Nanobody variants against holo-[acyl-carrier-protein] synthase

A leucine on a beta strand marks the site considered here on bacterial holo-[acyl-carrier-protein] synthase, a stretch of sheet where hydrophobic side chains lie beside serines and charged residues. Every structure and binding effect described below is computed rather than measured.

Target sequence: MILGLGVDIVQISRIEAALKRHGRRFENRLFTAEELAYCRKRPRPALHLAGRFAAKEAASKALGTGMRGVSFREIEIIREPSGRPGLRFHGRAAEVARALGVRTAFVSLSHEQGVAVAVVVLEG

Starting nanobody sequence: QLQLVESGGGLVQAGGSMRLSCAASGSIIGSVMGWHRQAPGKQRELVAAILRGPTAYDDSVKGRFTISRDNTKNTVYLQMNSLKVEDTAVYYCARVDVGDEVRLYWGQGTQVTVSS

Folding the sequences together gives this model.
Amino acid sequence: MILGLGVDIVQISRIEAALKRHGRRFENRLFTAEELAYCRKRPRPALHLAGRFAAKEAASKALGTGMRGVSFREIEIIREPSGRPGLRFHGRAAEVARALGVRTAFVSLSHEQGVAVAVVVLEG
Amino acid sequence: QLQLVESGGGLVQAGGSMRLSCAASGSIIGSVMGWHRQAPGKQRELVAAILRGPTAYDDSVKGRFTISRDNTKNTVYLQMNSLKVEDTAVYYCARVDVGDEVRLYWGQGTQVTVSS
């Protein structure tokens, strides 16, 4: 049973500008060390960071909280053994997911025409 | 290839209602369908999305807008009630196919203008 759906799009240039303006403060506030390590190894790190930003926003919509009730770092985009992106919830985000009865979270993300797009589906 | 055709936009007074339709050239059963909007000088933002039954809404439209789908007509709808001037925007139908990669398709957009 699908318990939640979230969709978000983000201009990649917005993330690039935030990185240029705020640097490590922006990165450390929004992303886990594991997320940063993965993205920095990619040819265009900002592109992958934008995807994760969109995925975190999408996940917060799927949870029904928006980013008011959870922080960005509490919604972590991981790499599953299959190589597919996955989600891991921490802290308050984990509490909300458990209360909703979430057993599985799916995330898909892509980069197209200057935007990053993410879809999150929560299943119980 | 895949086409999305929006209809139903136009001019409406604040407090009024309007229904947008989006007809897809192919089956929408496995897709995330949605509506996004772009006001002048702003980024395109999600309004509503629907997978099969589950829906998602932007906070600014919850309780006023309803997304629905008719799989036999490959059509998605946005019922907009209690319209406000700030709902004025170009509304775009979107189709998201989720697989190994996300595929995003946009319609051409339909103007919705809410006058006071």
């Amino acid at each position: 049973m699908i318990l939640g759906l979230g969709v978000d799009i983000v201009q990649i240039s917005r993330i690039e500008a935030a990185l240029k303006r705020h640097g490590r403060r922006f990165e450390n506030r929004l992303f886990t060390a594991e997320e940063l390590a993965y993205c920095r190894k990619r040819p265009r790190p900002a592109l992958h960071l934008a995807g994760r930003f969109a995925a975190k926003e999408a996940a917060s919509k799927a949870l029904g909280t928006g980013m008011r009730g959870v922080s960005f770092r509490e919604i972590e985009i991981i790499r599953e053994p299959s190589g597919r992106p996955g989600l891991r919830f921490h802290g308050r985000a984990a509490e909300v997911a458990r209360a909703l009865g979430v057993r599985t979270a799916f995330v898909s993300l892509s980069h197209e025409q200057g935007v990053a797009v993410a879809v999150v589906v929560l299943e119980g | 290839q895949l086409q999305l055709v929006e209809s139903g936009g136009g001019l409406v007074q604040a407090g009024g209602s309007m229904r947008l339709s989006c007809a897809a050239s192919g089956s929408i059963i496995g897709s995330v369908m949605g509506w996004h909007r772009q006001a002048p000088g702003k980024q395109r933002e999600l309004v509503a999305a629907i997978l099969r039954g589950p829906t998602a809404y932007d906070d600014s439209v919850k309780g006023r807008f309803t997304i629905s789908r008719d799989n036999t007509k490959n059509t998605v709808y946005l019922q907009m009630n209690s319209l406000k001037v700030e709902d004025t925007a170009v509304y775009y139908c979107a189709r998201v196919d989720v697989g190994d990669e996300v595929r995003l398709y946009w319609g051409q957009g339909t103007q919705v203008t809410v006058s006071s």

Numbering runs sequentially along each chain, not by an antibody scheme. That leucine is the target's Leu5, which initially meets the binder's Val32 in CDR1 and Leu51 in CDR2. CDR3 lies across the strands bearing the target's Ser108 and Val119. Each candidate is compared with the current lead, at first the starting design.

1. Is leucine 51 to glycine a gain or a loss for binding? Prediction: seemingly a loss. In CDR2, Leu51 rests against the target's Leu5. The glycine variant cannot be placed reliably on the target, so its contacts are unknown, but removing the side chain presumably gives up that hydrophobic contact.

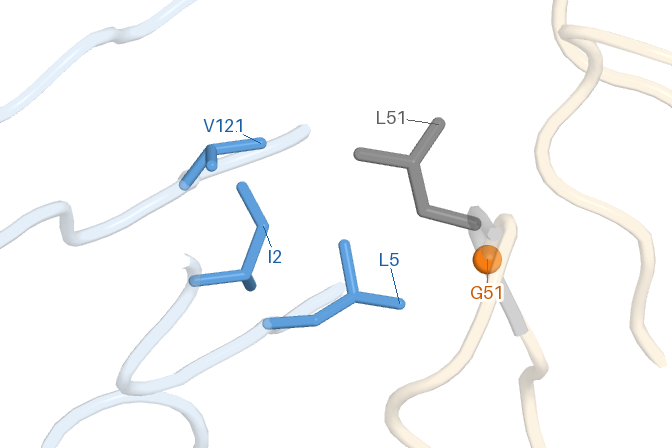
Leucine 51 to glycine, with the old side chain in gray, the new residue in orange and the target's Ile2, Leu5 and Val121 in blue. Dashes in these pictures mark polar contacts in a single prediction; only those that persist from model to model count as bonds in the text.

2. Suppose proline 54 to valine is introduced. What happens to binding? Prediction: probably little change. Pro54 in CDR2 touches the target's Ile2. Valine is also small and nonpolar, but this candidate's placement is too uncertain to show whether it does the same job. The starting design remains the current lead.

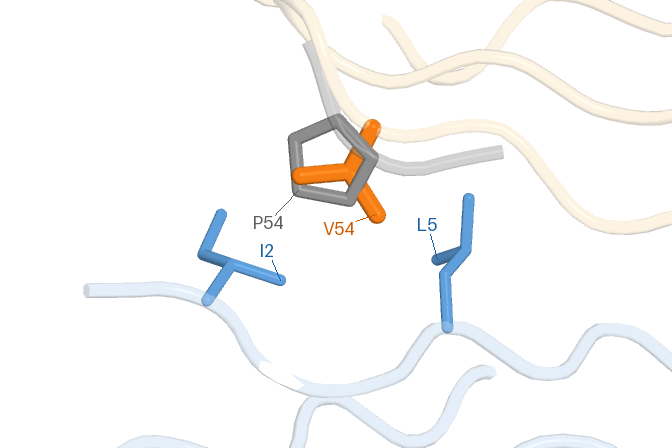
Proline 54 to valine, with the target's Ile2 and Leu5.

3. Would leucine 104 to phenylalanine tighten or loosen the grip on the target? Prediction: loosen it. Leu104 in CDR3 only grazes the target's Glu112 and Val117. An aromatic ring may be too bulky here, although there is no dependable model of this complex to confirm it.

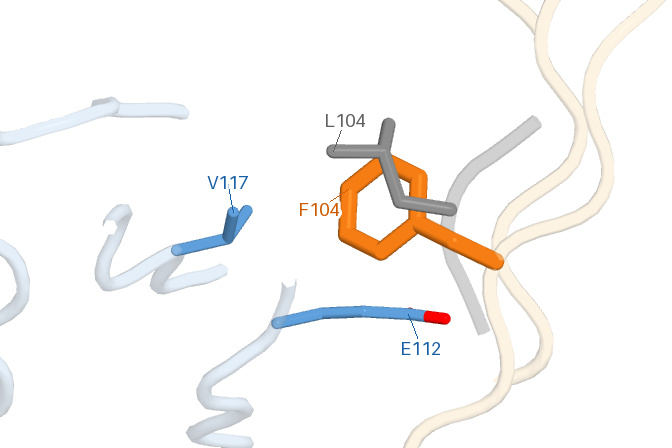
Leucine 104 to phenylalanine, with the target's Glu112 and Val117.

4. How does valine 96 to methionine change engagement with the target? Prediction: it strengthens engagement greatly. Val96 in CDR3 contacts the target's Val119, while methionine reaches Val7 as well. Its longer, flexible side chain plausibly fills hydrophobic space between the two. Further along the loop, the backbones of Gly99 and Val102 gain hydrogen bonds to the target's Ser108, though Val102 loses touch with Ser110. This candidate becomes the current lead.

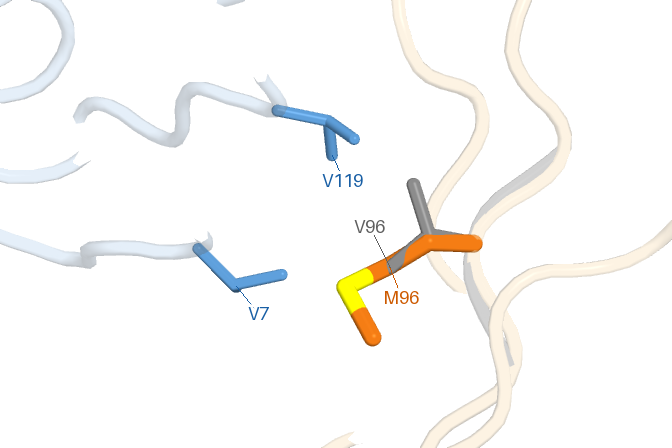
Valine 96 to methionine, with the target's Val7 and Val119.

5. Would leaving out leucine 104 to isoleucine mean missing a better binder? Prediction: no, it binds about the same. Either isomer sits against the target's Val117. The binder's Val102 gains a main-chain hydrogen bond with the target's Leu109 but leaves Val117, and the binder's Met96 leaves the target's Val119. These shifts may cancel out, and leucine stays.

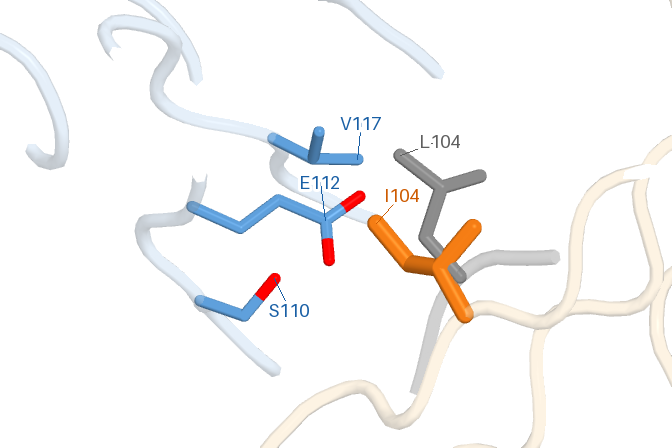
Leucine 104 to isoleucine, with the target's Ser110, Glu112 and Val117.

6. Is arginine 52 to asparagine a gain or a loss? Prediction: seemingly a wash. Neither residue at this CDR2 position keeps a consistent contact with the target, which may be why losing length and charge matters so little. Arginine is retained.

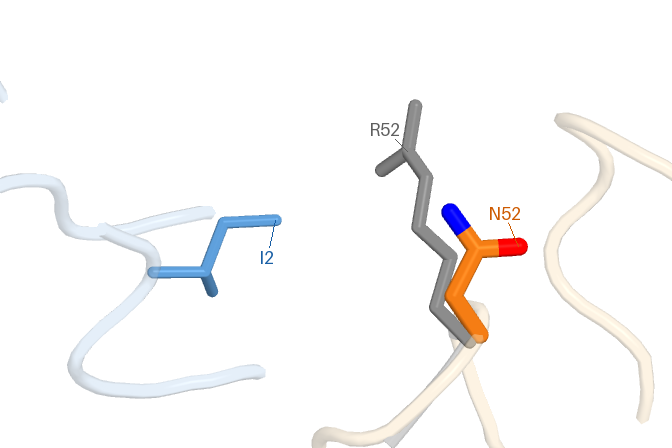
Arginine 52 to asparagine, with the target's Ile2.

7. Suppose the mutation is leucine 51 to serine. What happens to binding? Prediction: it probably weakens sharply. In the current lead, Leu51 lies against both Ile2 and Leu5 of the target. No trustworthy bound arrangement emerges for serine, but a short polar side chain seems ill suited to covering these hydrophobic residues.

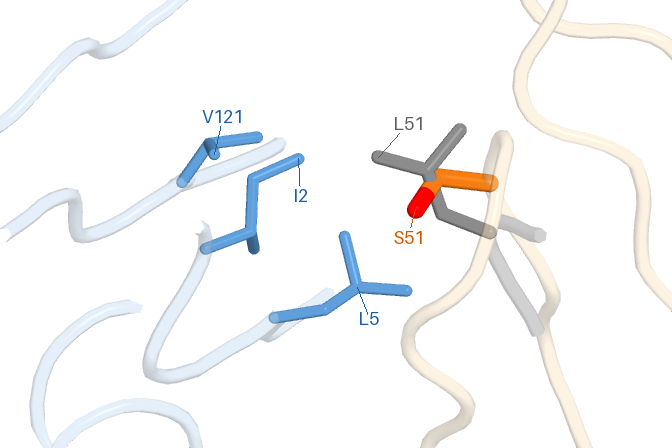
Leucine 51 to serine, with the target's Ile2, Leu5 and Val121.

8. Would proline 54 to valine tighten or loosen the current lead's grip? Prediction: tighten it. Both residues touch the target's Ile2, so the contacts do not explain the gain. Valine may fit more closely, or free the loop from proline's backbone constraint. The same mutation is neutral without Met96, suggesting that its value depends on the rest of the interface. The current lead now carries Val54 and Met96.

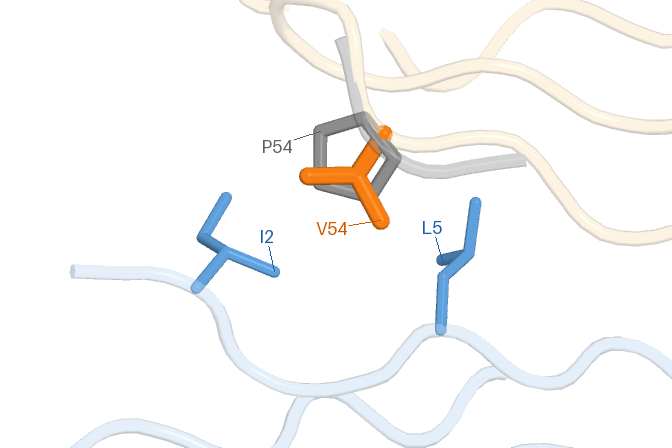
Proline 54 to valine, with the target's Ile2 and Leu5.

9. How does arginine 52 to lysine change engagement? Prediction: it weakens engagement severely. With Val54 present, the binder's Arg52 leans on the target's Ile2. Lysine preserves both that contact and the positive charge, leaving this large loss unexplained.

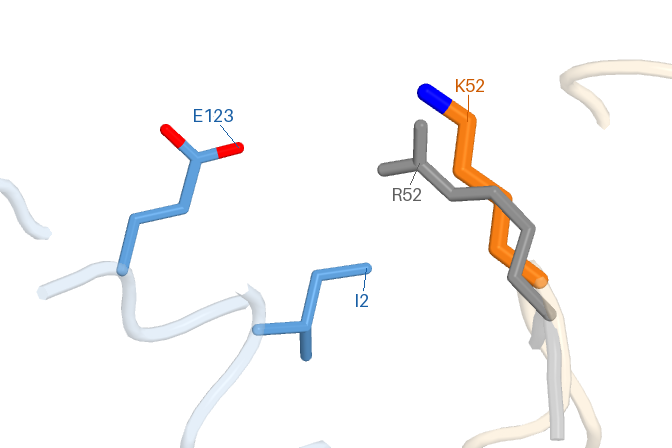
Arginine 52 to lysine, with the target's Ile2 and Glu123.

10. Would passing over valine 98 to tryptophan mean missing a better binder? Prediction: no, binding stays about level. Val98 in CDR3 meets the target's Ser108 and Val119. Tryptophan keeps Val119 and trades Ser108 for Phe106 and Val121, while the binder's Glu101 and Val102 lose their backbone hydrogen bonds to Ser108. Wider hydrophobic coverage seems to be offset by lost polar contacts, and valine stays.

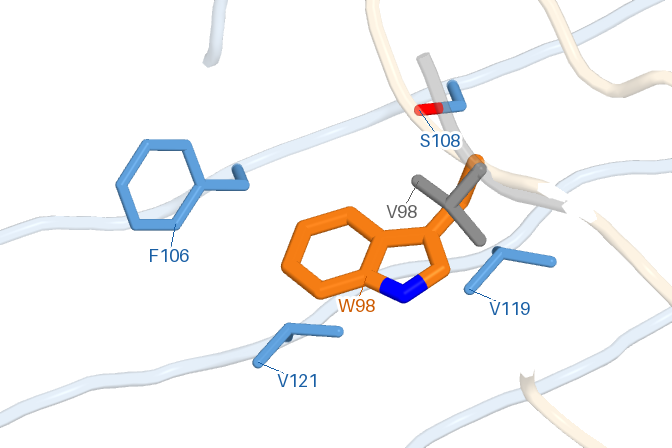
Valine 98 to tryptophan, with the target's Phe106, Ser108, Val119 and Val121.

11. Does glycine 99 to asparagine count as a gain or a loss? Prediction: seemingly a loss. Gly99 in CDR3 hydrogen-bonds through its backbone to the target's Ser108, which asparagine merely brushes. The binder's Glu101 and Val102 also lose their bonds to Ser108, and Val102 parts from the target's Val117. Glycine probably permits a loop shape that asparagine disturbs.

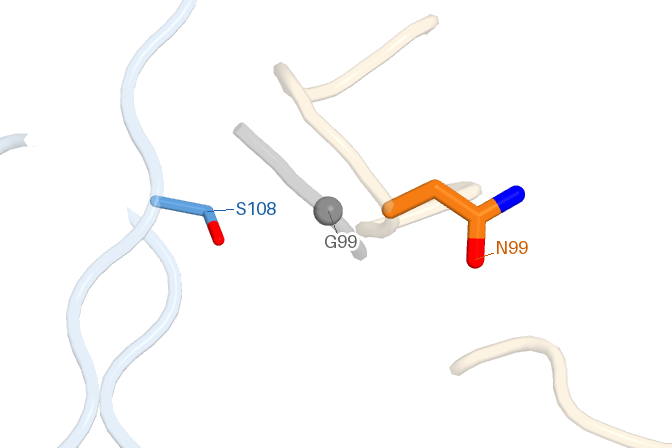
Glycine 99 to asparagine, with the target's Ser108.

12. Suppose glutamate 101 to leucine is introduced. How does binding respond? Prediction: it probably weakens. This CDR3 position exchanges a backbone hydrogen bond to the target's Ser108 for contact with Ser110. Ser108 also loses its contact with the binder's Val98 and its bond to Val102. Setting leucine against a polar serine appears to be poor compensation.

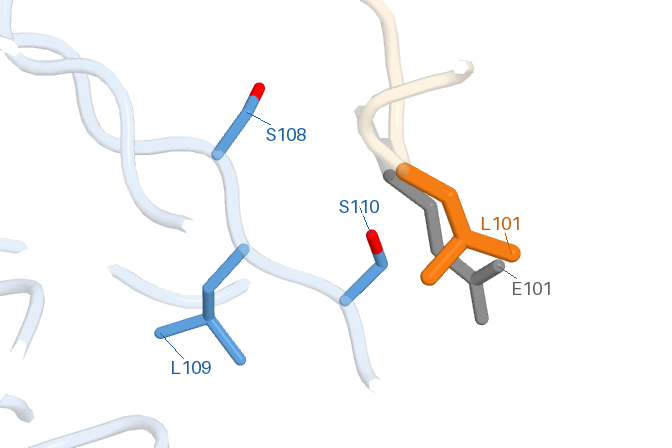
Glutamate 101 to leucine, with the target's Ser108, Leu109 and Ser110.

13. Would leucine 104 to phenylalanine tighten or loosen the current lead's grip? Prediction: loosen it greatly. Leucine just skims the target's Val117, whereas the ring presses against Ser110, Val117 and Val119. Meanwhile, the binder's Glu101 and Val102 lose their hydrogen bonds to the target's Ser108, and Leu51 separates from the target's Leu5. The ring may win its local contacts by displacing the binder elsewhere.

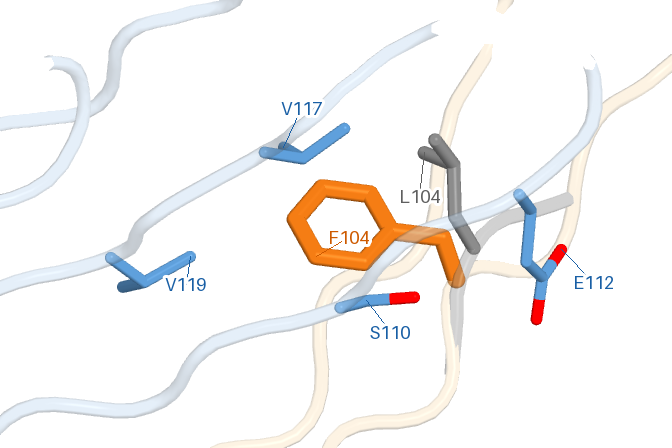
Leucine 104 to phenylalanine, with the target's Ser110, Glu112, Val117 and Val119.

14. How does leucine 51 to valine change engagement? Prediction: it weakens engagement drastically. Leu51 now spans the target's Ile2, Leu5 and Val121, but valine reaches only Leu5. The bonds from the binder's Glu101 and Val102 to the target's Ser108 disappear too. Together with glycine and serine, this suggests that the position needs reach as well as hydrophobicity.

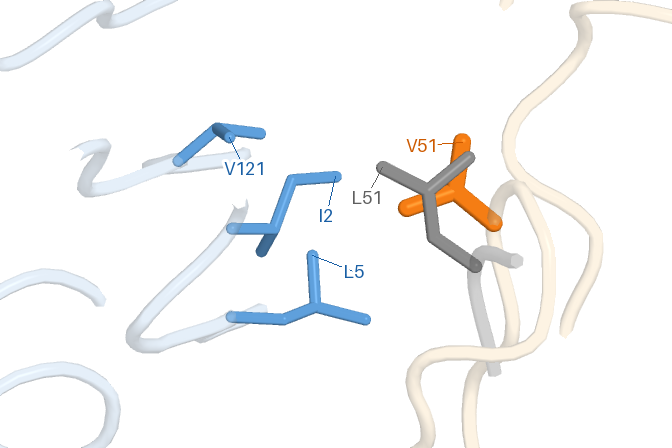
Leucine 51 to valine, with the target's Ile2, Leu5 and Val121.

15. Would omitting arginine 52 to phenylalanine mean missing a better binder? Prediction: no, binding declines. Both side chains contact the target's Ile2, so the cause is not evident. Since lysine also falls short, arginine's particular shape or guanidinium group may matter once Val54 is present.

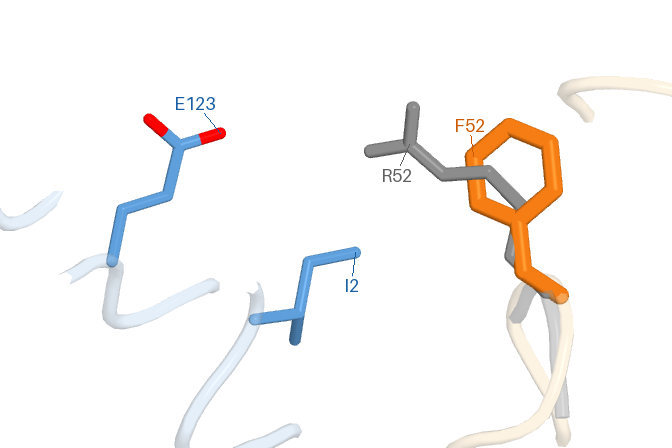
Arginine 52 to phenylalanine, with the target's Ile2 and Glu123.

16. Is alanine 56 to serine a gain or a loss? Prediction: seemingly a gain. Ala56 in CDR2 rests on the target's Leu5. Serine keeps that contact and adds a hydrogen bond to the Leu5 backbone, probably satisfying a polar group on the strand with little extra bulk. The binder's Leu46 gains contact with the target's Lys61, while Glu101 loses its bond to the target's Ser108. This candidate becomes the current lead.

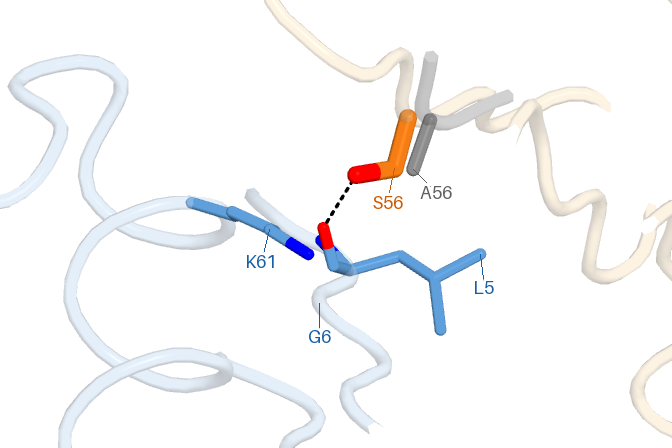
Alanine 56 to serine, with the target's Leu5, Gly6 and Lys61.

The best design of the series combines valine 96 to methionine, proline 54 to valine and alanine 56 to serine. It is predicted to bind far better than the start, and its interface is modelled with confidence.

Final sequence: QLQLVESGGGLVQAGGSMRLSCAASGSIIGSVMGWHRQAPGKQRELVAAILRGVTSYDDSVKGRFTISRDNTKNTVYLQMNSLKVEDTAVYYCARMDVGDEVRLYWGQGTQVTVSS

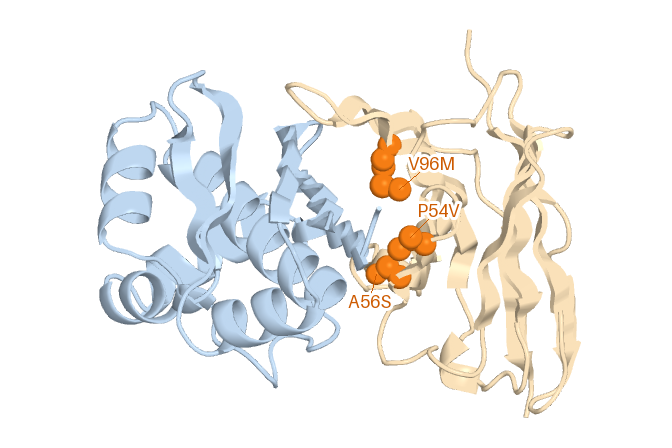
The final complex, with the target in pale blue, the binder in pale orange and the side chains that differ from the start as orange spheres.

What does this target want from a binder? The predictions favor well-sized aliphatic side chains over its hydrophobic strands: Leu51 across the target's Ile2, Leu5 and Val121, Val54 against Ile2 and Gly4, and Met96 over Val7 and Val119. They also favor a small hydroxyl side chain at binder position 56 for the target's Leu5 backbone, and a CDR3 whose Gly99 and Val102 backbones bond to the target's Ser108, with Val102 also pairing with Leu109. The binder's Val32, Gln43, Leu46, Ala49 and Trp106 make further contacts, though no candidate tests them.

The predictions argue against shortening Leu51, placing phenylalanine at 104, asparagine at 99 or leucine at 101, and replacing Arg52 with lysine or phenylalanine alongside Val54. Aromatic bulk at 98 or 104 adds local contacts at the expense of CDR3's backbone hydrogen bonds and brings no predicted gain.